Engineer: This site mixes greasy side chains with acids and bases, spread over helices, strands and loops. How can a binder cover the nonpolar patches without stranding a charge away from water? The target is a DUF6573 family protein from Armatimonas sp., possibly just one domain of it.

Target sequence: MYDDLIYSYTRAQAIEDGFLIEVGPIAQEAGYRVSVALTAELWGKLNAIPEDSVDSLEGRLWDLLFMGRFAAAVKARSYDSFEIFYEFLLQRNDLPARPDLIKVKMVAGPGDNGEPVITIMLPHED

Starting minibinder, 90 residues: NSLFTEFELGESSIYLLLLGDNVLAFVYDKKENKLEAYDGDKDEPIAEIDPDKPIDKEISVKLKGYSVKAKLEKDEESDKAILKVEIKKN

Analyst: The starting design has no reliable placement on the target. All structures and binding effects here are computed, not measured. Each mutant carries replacements in the binder and is compared with the reference, the best design so far.

Engineer: Take I14H with L19S, both in the binder's second strand.

Analyst: Without a settled pose, neither old residue has contacts to assign. Predicted affinity is essentially unchanged, so the start remains the reference. His14 grazes the target's Phe85 and Ser19 skims its Met67, Leu89, Gln91 and Asn93, probably too lightly to anchor anything.

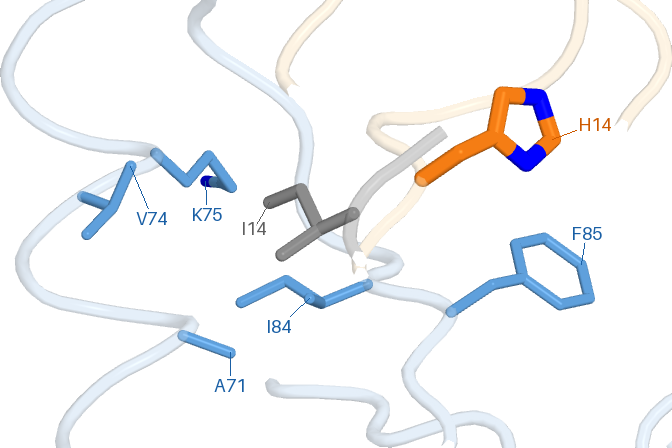
I14H near target Ala71, Lys75 and Phe85, with the old side chain gray, the new one orange and target residues blue. Each close-up shows one of several predicted models, with close polar atoms joined by dashes; the text follows the consensus of the predictions, so the two can differ.

Engineer: What about V23M in the third strand, with D41M in a loop?

Analyst: Again the old residues have no known partners. Predicted affinity holds level, and neither replacement is kept. Met23 lies against the target's Phe66 and Phe70, a chemically reasonable match that brings no overall gain, while Met41 finds no lasting partner.

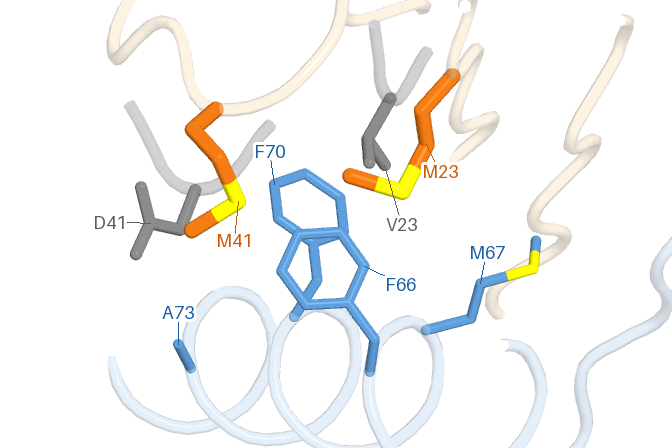
V23M and D41M with target Phe66, Met67, Phe70 and Ala73.

Engineer: And S12D in a loop, with I87V in the eighth strand?

Analyst: These also begin without defined contacts. Predicted affinity rises sharply, the binder takes up a definite pose, and this mutant becomes the reference. Asp12 only brushes the target's Lys75 and Phe85, and Val87 holds nothing consistently. An acid near that lysine may help, but such sparse contacts don't explain the gain, and neither replacement can be credited alone.

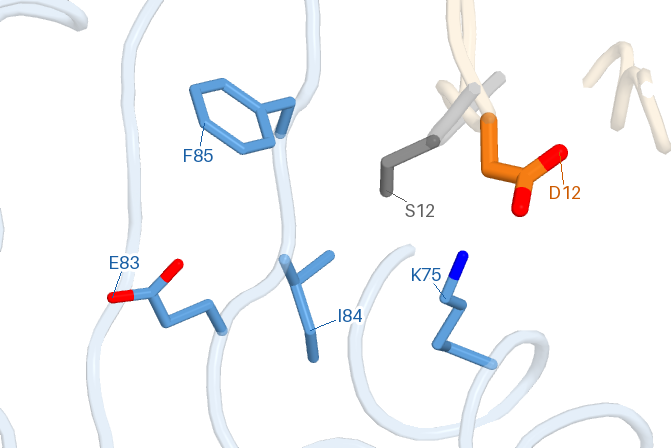
S12D beside target Lys75, Glu83, Ile84 and Phe85.

Engineer: What does L16V do in the second strand?

Analyst: Leu16 rests on the target's Met67 and Tyr86 and shares a backbone hydrogen bond with its Glu87. Predicted affinity falls steeply, and the reference stands. The mutant no longer docks convincingly. Valine is shorter and branches nearer the backbone, so it probably cannot fill the space leucine does.

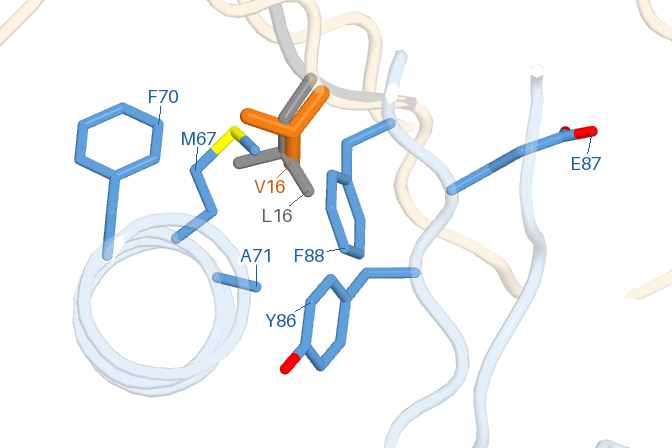
L16V among target Met67, Phe70, Tyr86 and Glu87.

Engineer: How about I14V on the same strand?

Analyst: Ile14 sits against the target's Ala71 and Lys75, its backbone paired with target Phe85 and Glu87. Here predicted affinity increases, giving a new reference. Val14 keeps all those contacts, so they don't account for the difference. Perhaps shedding a methyl group eases a tight fit while retaining the branched shape that suits a strand.

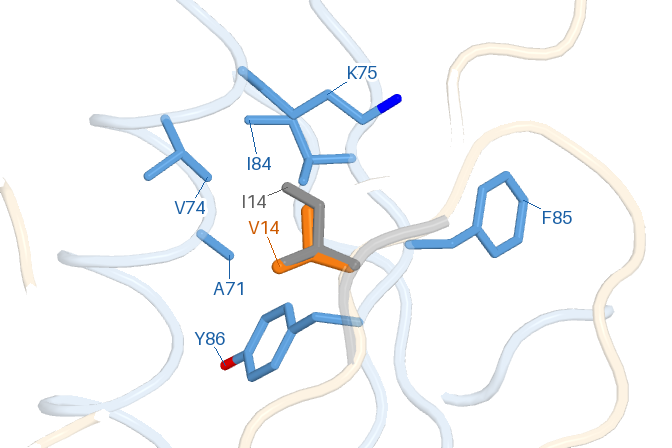
I14V near target Ala71, Lys75, Phe85 and Tyr86.

Engineer: Suppose two loops change together, with D12T and K42L.

Analyst: Asp12 lightly touches the target's Lys75 and Phe85, while the backbone of Lys42 hydrogen-bonds to its Arg77. The result is a large decrease in predicted affinity, so the pair is dropped. No dependable pose remains. Both replacements remove a charge, and either could be responsible.

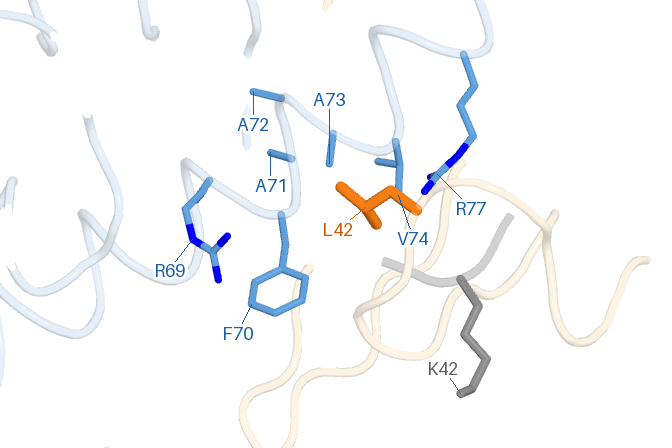
K42L, laid onto the earlier design's pose, near target Phe70, Val74 and Arg77.

Engineer: What if D12V comes with V14I?

Analyst: Asp12 has that same light contact, and Val14 meets the target's Ala71 and Lys75 while pairing with its strand. Predicted affinity falls far below the reference, which stays. The placement becomes uncertain. An earlier reference docks with Ile14, so suspicion leans toward the loss of Asp12, though this mutant doesn't isolate it.

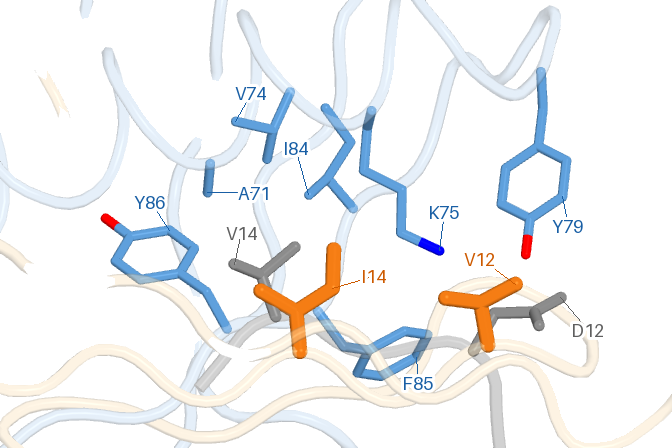
V14I and D12V, laid onto the earlier design's pose, near target Ala71, Lys75, Tyr79 and Phe85.

Engineer: Consider Y66R, in the seventh strand.

Analyst: The binder's Tyr66 has no persistent target contact in this reference. Predicted affinity decreases, and the tyrosine is retained. Arg66 finds no partner either, so the contacts leave the result unexplained.

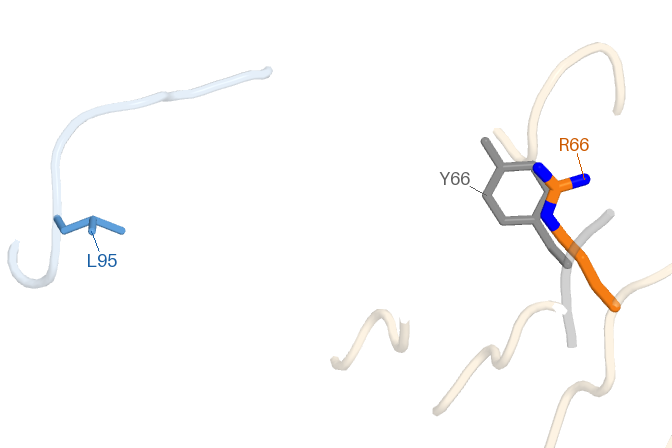
Y66R near target Leu95.

Engineer: And the neighbouring replacements D12L and S13W?

Analyst: Asp12 grazes the target's Lys75 and Phe85, and Ser13, on the second strand, lies against that same phenylalanine. A steep fall in predicted affinity rules this mutant out. It has no trustworthy pose. Tryptophan may be too bulky for serine's place, or losing the acid may be enough.

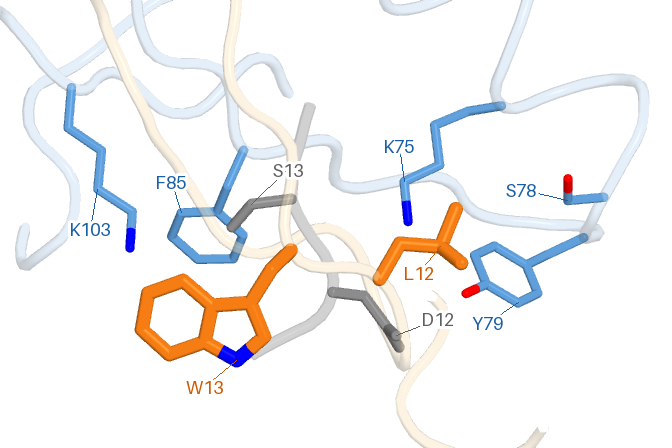
D12L and S13W, laid onto the earlier design's pose, near target Lys75, Tyr79, Phe85 and Lys103.

Engineer: On the first strand, how does T5D fare?

Analyst: Thr5 leans on the target's Pro99. Predicted affinity decreases greatly, so threonine stays. Asp5 loses the proline and just reaches target Leu89. A carboxylate is costly to strip of water, and these nonpolar neighbours probably offer nothing in return.

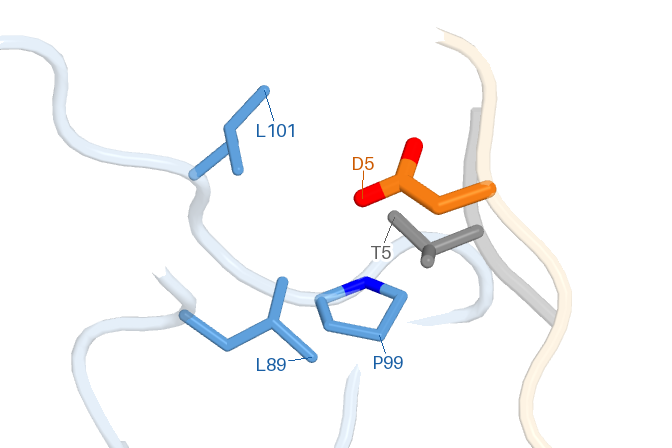
T5D near target Leu89, Pro99 and Leu101.

Engineer: Back on the second strand, take V14L with Y15F.

Analyst: Val14 contacts the target's Ala71 and Lys75 and bonds to the backbone of its Phe85 and Glu87, while Tyr15 lies over Glu87. For this pair predicted affinity falls a long way, and neither is kept. Leu14 adds target Tyr86 but loses the Phe85 bond, and Phe15 stays on Glu87. Binder Phe7, Val23 and Tyr38 lose contacts too. Leucine may wedge the strands apart, although the missing tyrosine hydroxyl could also matter.

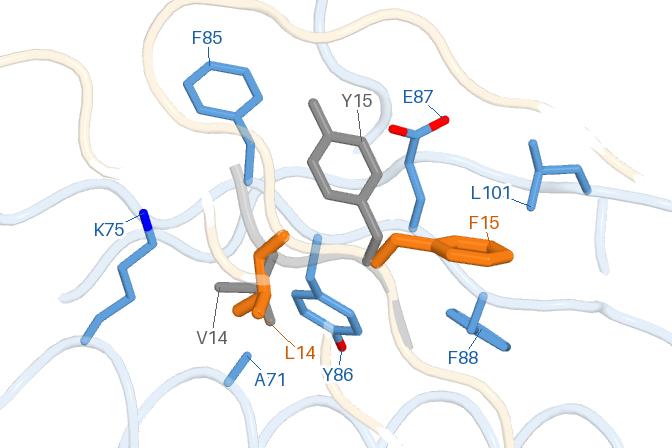
V14L and Y15F with target Ala71, Lys75, Phe85, Tyr86 and Glu87.

Engineer: What happens on reversing a loop charge with D41K?

Analyst: Asp41 touches the target's Phe70, and its backbone bonds to target Arg77. Predicted affinity hardly moves, leaving the reference in place. Lys41 disengages, and binder Val23 and Lys42 lose contacts, but binder Glu11 and Asp12 gain backbone bonds to target Lys75 and Phe85, respectively. The gains may offset the losses.

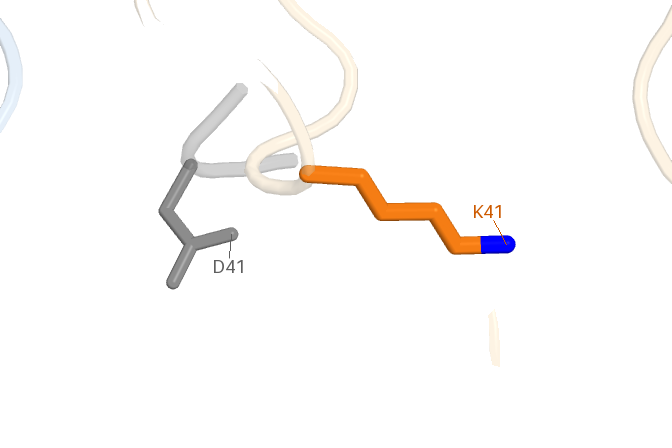
D41K, with the old binder laid onto the new pose and no target residue close enough to draw.

Engineer: What about L3I with G40A?

Analyst: Leu3, on the first strand, nestles against the target's Leu95 and Pro99; Gly40, in a loop, skims its Phe70 and Val74. Predicted affinity falls heavily, and both are discarded. Ile3 only grazes target Pro96. Ala40 meets Phe70, but binder Asp41 loses its hold and binder Leu18 leaves target Phe66. Either altered branching or an added methyl in a close-fitting loop could shift the binder.

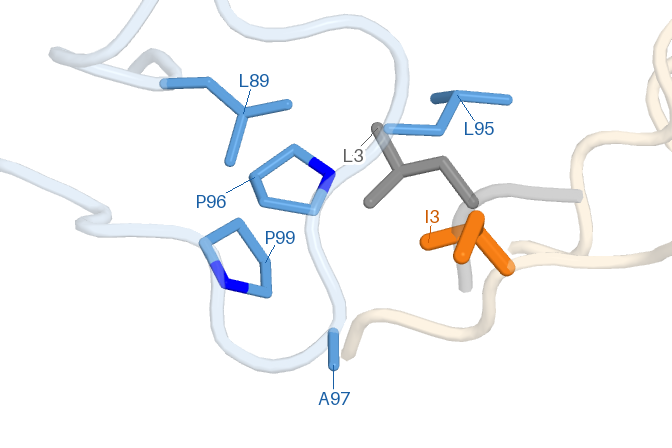
L3I near target Leu89, Leu95, Pro96 and Pro99.

Engineer: And D12W with G40T?

Analyst: Both old contacts are faint: Asp12 with the target's Lys75 and Phe85, Gly40 with its Phe70 and Val74. The decrease in predicted affinity is large, and the reference is unchanged. No clear pose survives. Added bulk could crowd either loop. Each mutant that replaces Asp12 has lost its pose, but always with another replacement present.

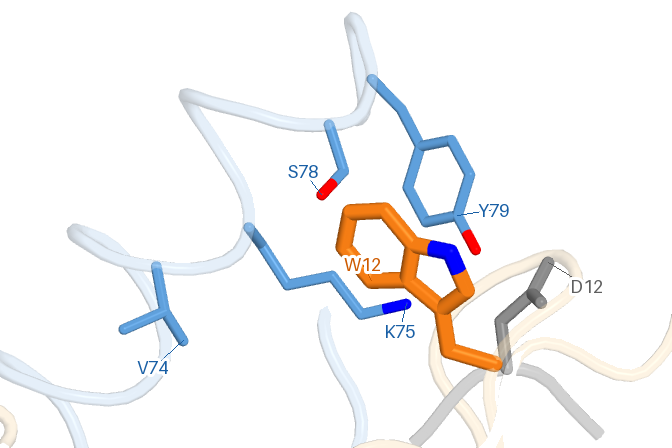
D12W, laid onto the earlier design's pose, near target Val74, Lys75, Ser78 and Tyr79.

Engineer: How does D29Q behave, in the third strand?

Analyst: Asp29 makes no regular contact with the target. Predicted affinity falls, so aspartate remains. Gln29 reaches the target's Tyr79, while binder Val14 loses target Lys75. The new contact may come at the expense of a more useful one.

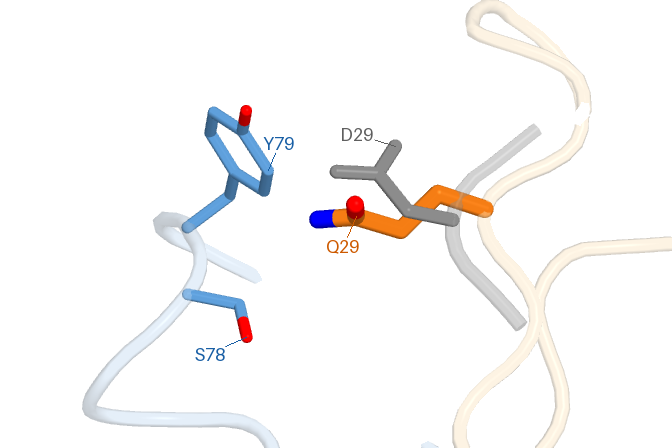
D29Q beside target Ser78 and Tyr79.

Engineer: Take E11D in a loop, with L18R on the second strand.

Analyst: Glu11 has no stable partner, and Leu18 covers the target's Phe66 and Met67. Predicted affinity rises, and this mutant takes over as the reference. Arg18 keeps Met67, forms a salt bridge with target Asp63 and hydrogen-bonds to the backbone of target Arg92, despite that residue's nearby positive charge. The backbone of Asp11 bonds to target Lys75, and binder Leu3, Asp12 and Ser13 gain contacts. Arginine's hydrocarbon stem and charged tip plausibly suit this border between greasy and polar surface, but the credit belongs to the pair.

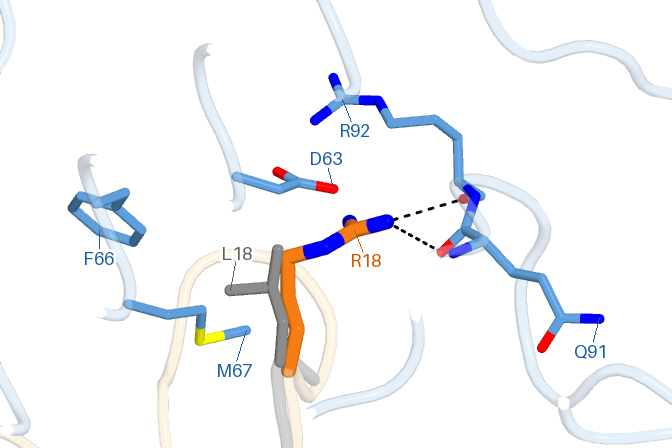
L18R among target Asp63, Phe66, Met67, Gln91 and Arg92.

Engineer: On this reference, what do Y15L and L16V do?

Analyst: Tyr15 lies on the target's Glu87; Leu16 contacts its Met67, Phe70 and Tyr86 and pairs with the Glu87 backbone. Predicted affinity decreases, so neither is carried forward. Leu15 adds target Leu101, which binder Phe7 loses. Val16 keeps Met67 and the backbone bond but misses both aromatic rings. That again suggests valine is too short, although the pose survives this time and Y15L may contribute.

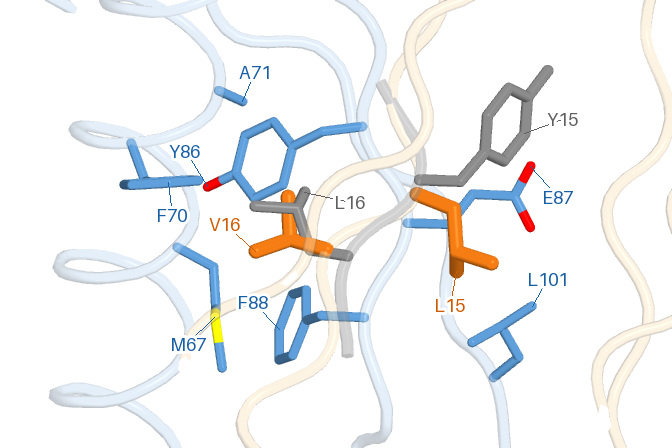
L16V and Y15L with target Met67, Phe70, Tyr86, Glu87 and Leu101.

Engineer: What of F7S in the first strand, with A25G in the third?

Analyst: Phe7 spans the target's Glu87 and Leu101, and Ala25 just touches its Val74. Predicted affinity falls markedly, and the reference holds. Ser7 hydrogen-bonds to Glu87 but leaves Leu101, and Gly25 loses contact. Binder Ser13 and Arg18 also give up contacts. Losing the ring's nonpolar cover is a likely cost, and glycine may loosen its strand.

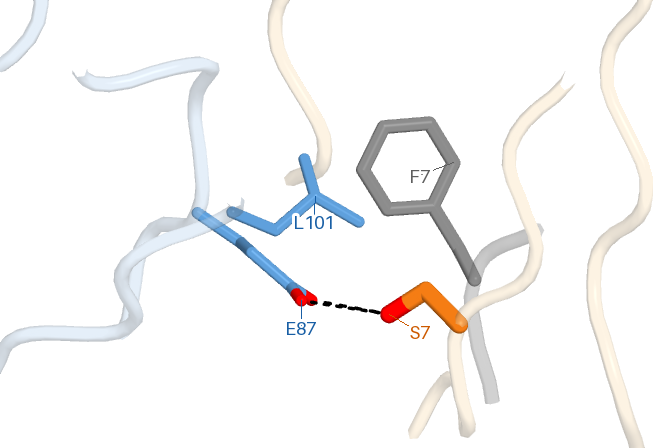
F7S near target Glu87 and Leu101.

Engineer: And F7Y by itself?

Analyst: Phe7 again starts against the target's Glu87 and Leu101. Predicted affinity decreases sharply, so phenylalanine stays. Tyr7 keeps both contacts, yet binder Asp11 loses its bond to target Lys75, and Asp12 slips off target Phe85. The added hydroxyl may nudge the neighbouring loop out of place.

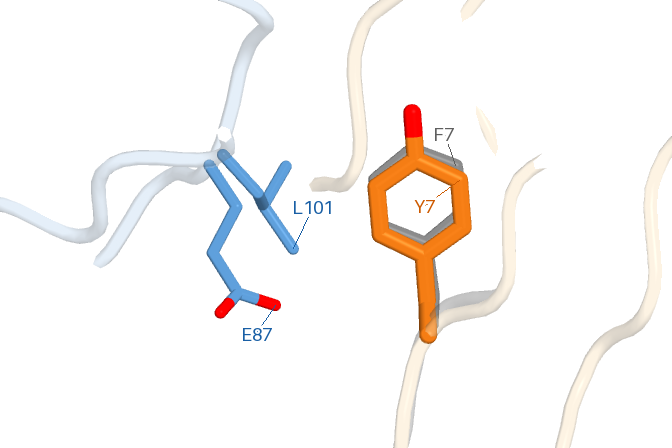
F7Y beside target Glu87 and Leu101.

Engineer: Which design comes out best overall?

Analyst: The one carrying E11D, S12D, I14V, L18R and I87V. Its predicted affinity is far above the start's, and its interface is modelled with confidence.

Final sequence: NSLFTEFELGDDSVYLLRLGDNVLAFVYDKKENKLEAYDGDKDEPIAEIDPDKPIDKEISVKLKGYSVKAKLEKDEESDKAILKVEVKKN

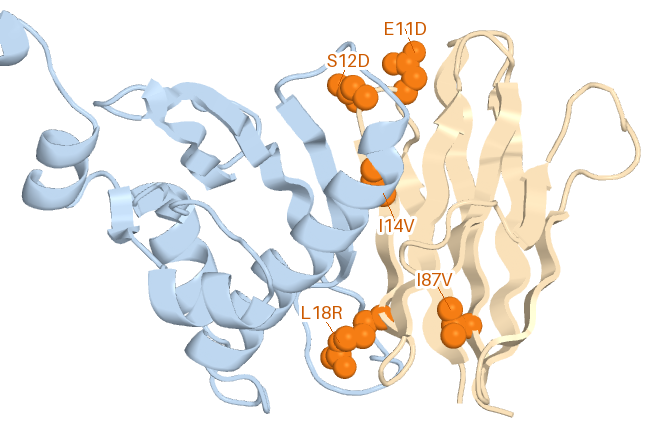
The final complex, with the target pale blue, the binder pale orange and side chains that differ from the start as orange spheres.

Engineer: So what does this target want from a binder?

Analyst: The predictions favor a strand whose backbone pairs with the target's Phe85 and Glu87. Along it, they prefer compact Val14 against target Ala71 and Lys75, and longer Leu16 against target Met67, Phe70 and Tyr86. Binder Phe7 covers target Leu101, while Leu3 and Thr5 meet the nonpolar loop around target Pro99. Binder Val23, Val27 and Tyr38 add cover on the helix bearing Phe70 and Val74.

Charges suit the margins: binder Arg18 by target Asp63, Asp43 by target Arg77, and Lys89 by target Asp94, which binder Tyr66 also engages in the final model. Keeping binder Asp11, Asp12, small Ser13 and Gly40 looks prudent, though that evidence comes from paired replacements. In the binder, the predictions argue against an acid at 5, a hydroxyl at 7, extra bulk at 14, a shorter side chain at 16, arginine at 66 and glutamine at 29.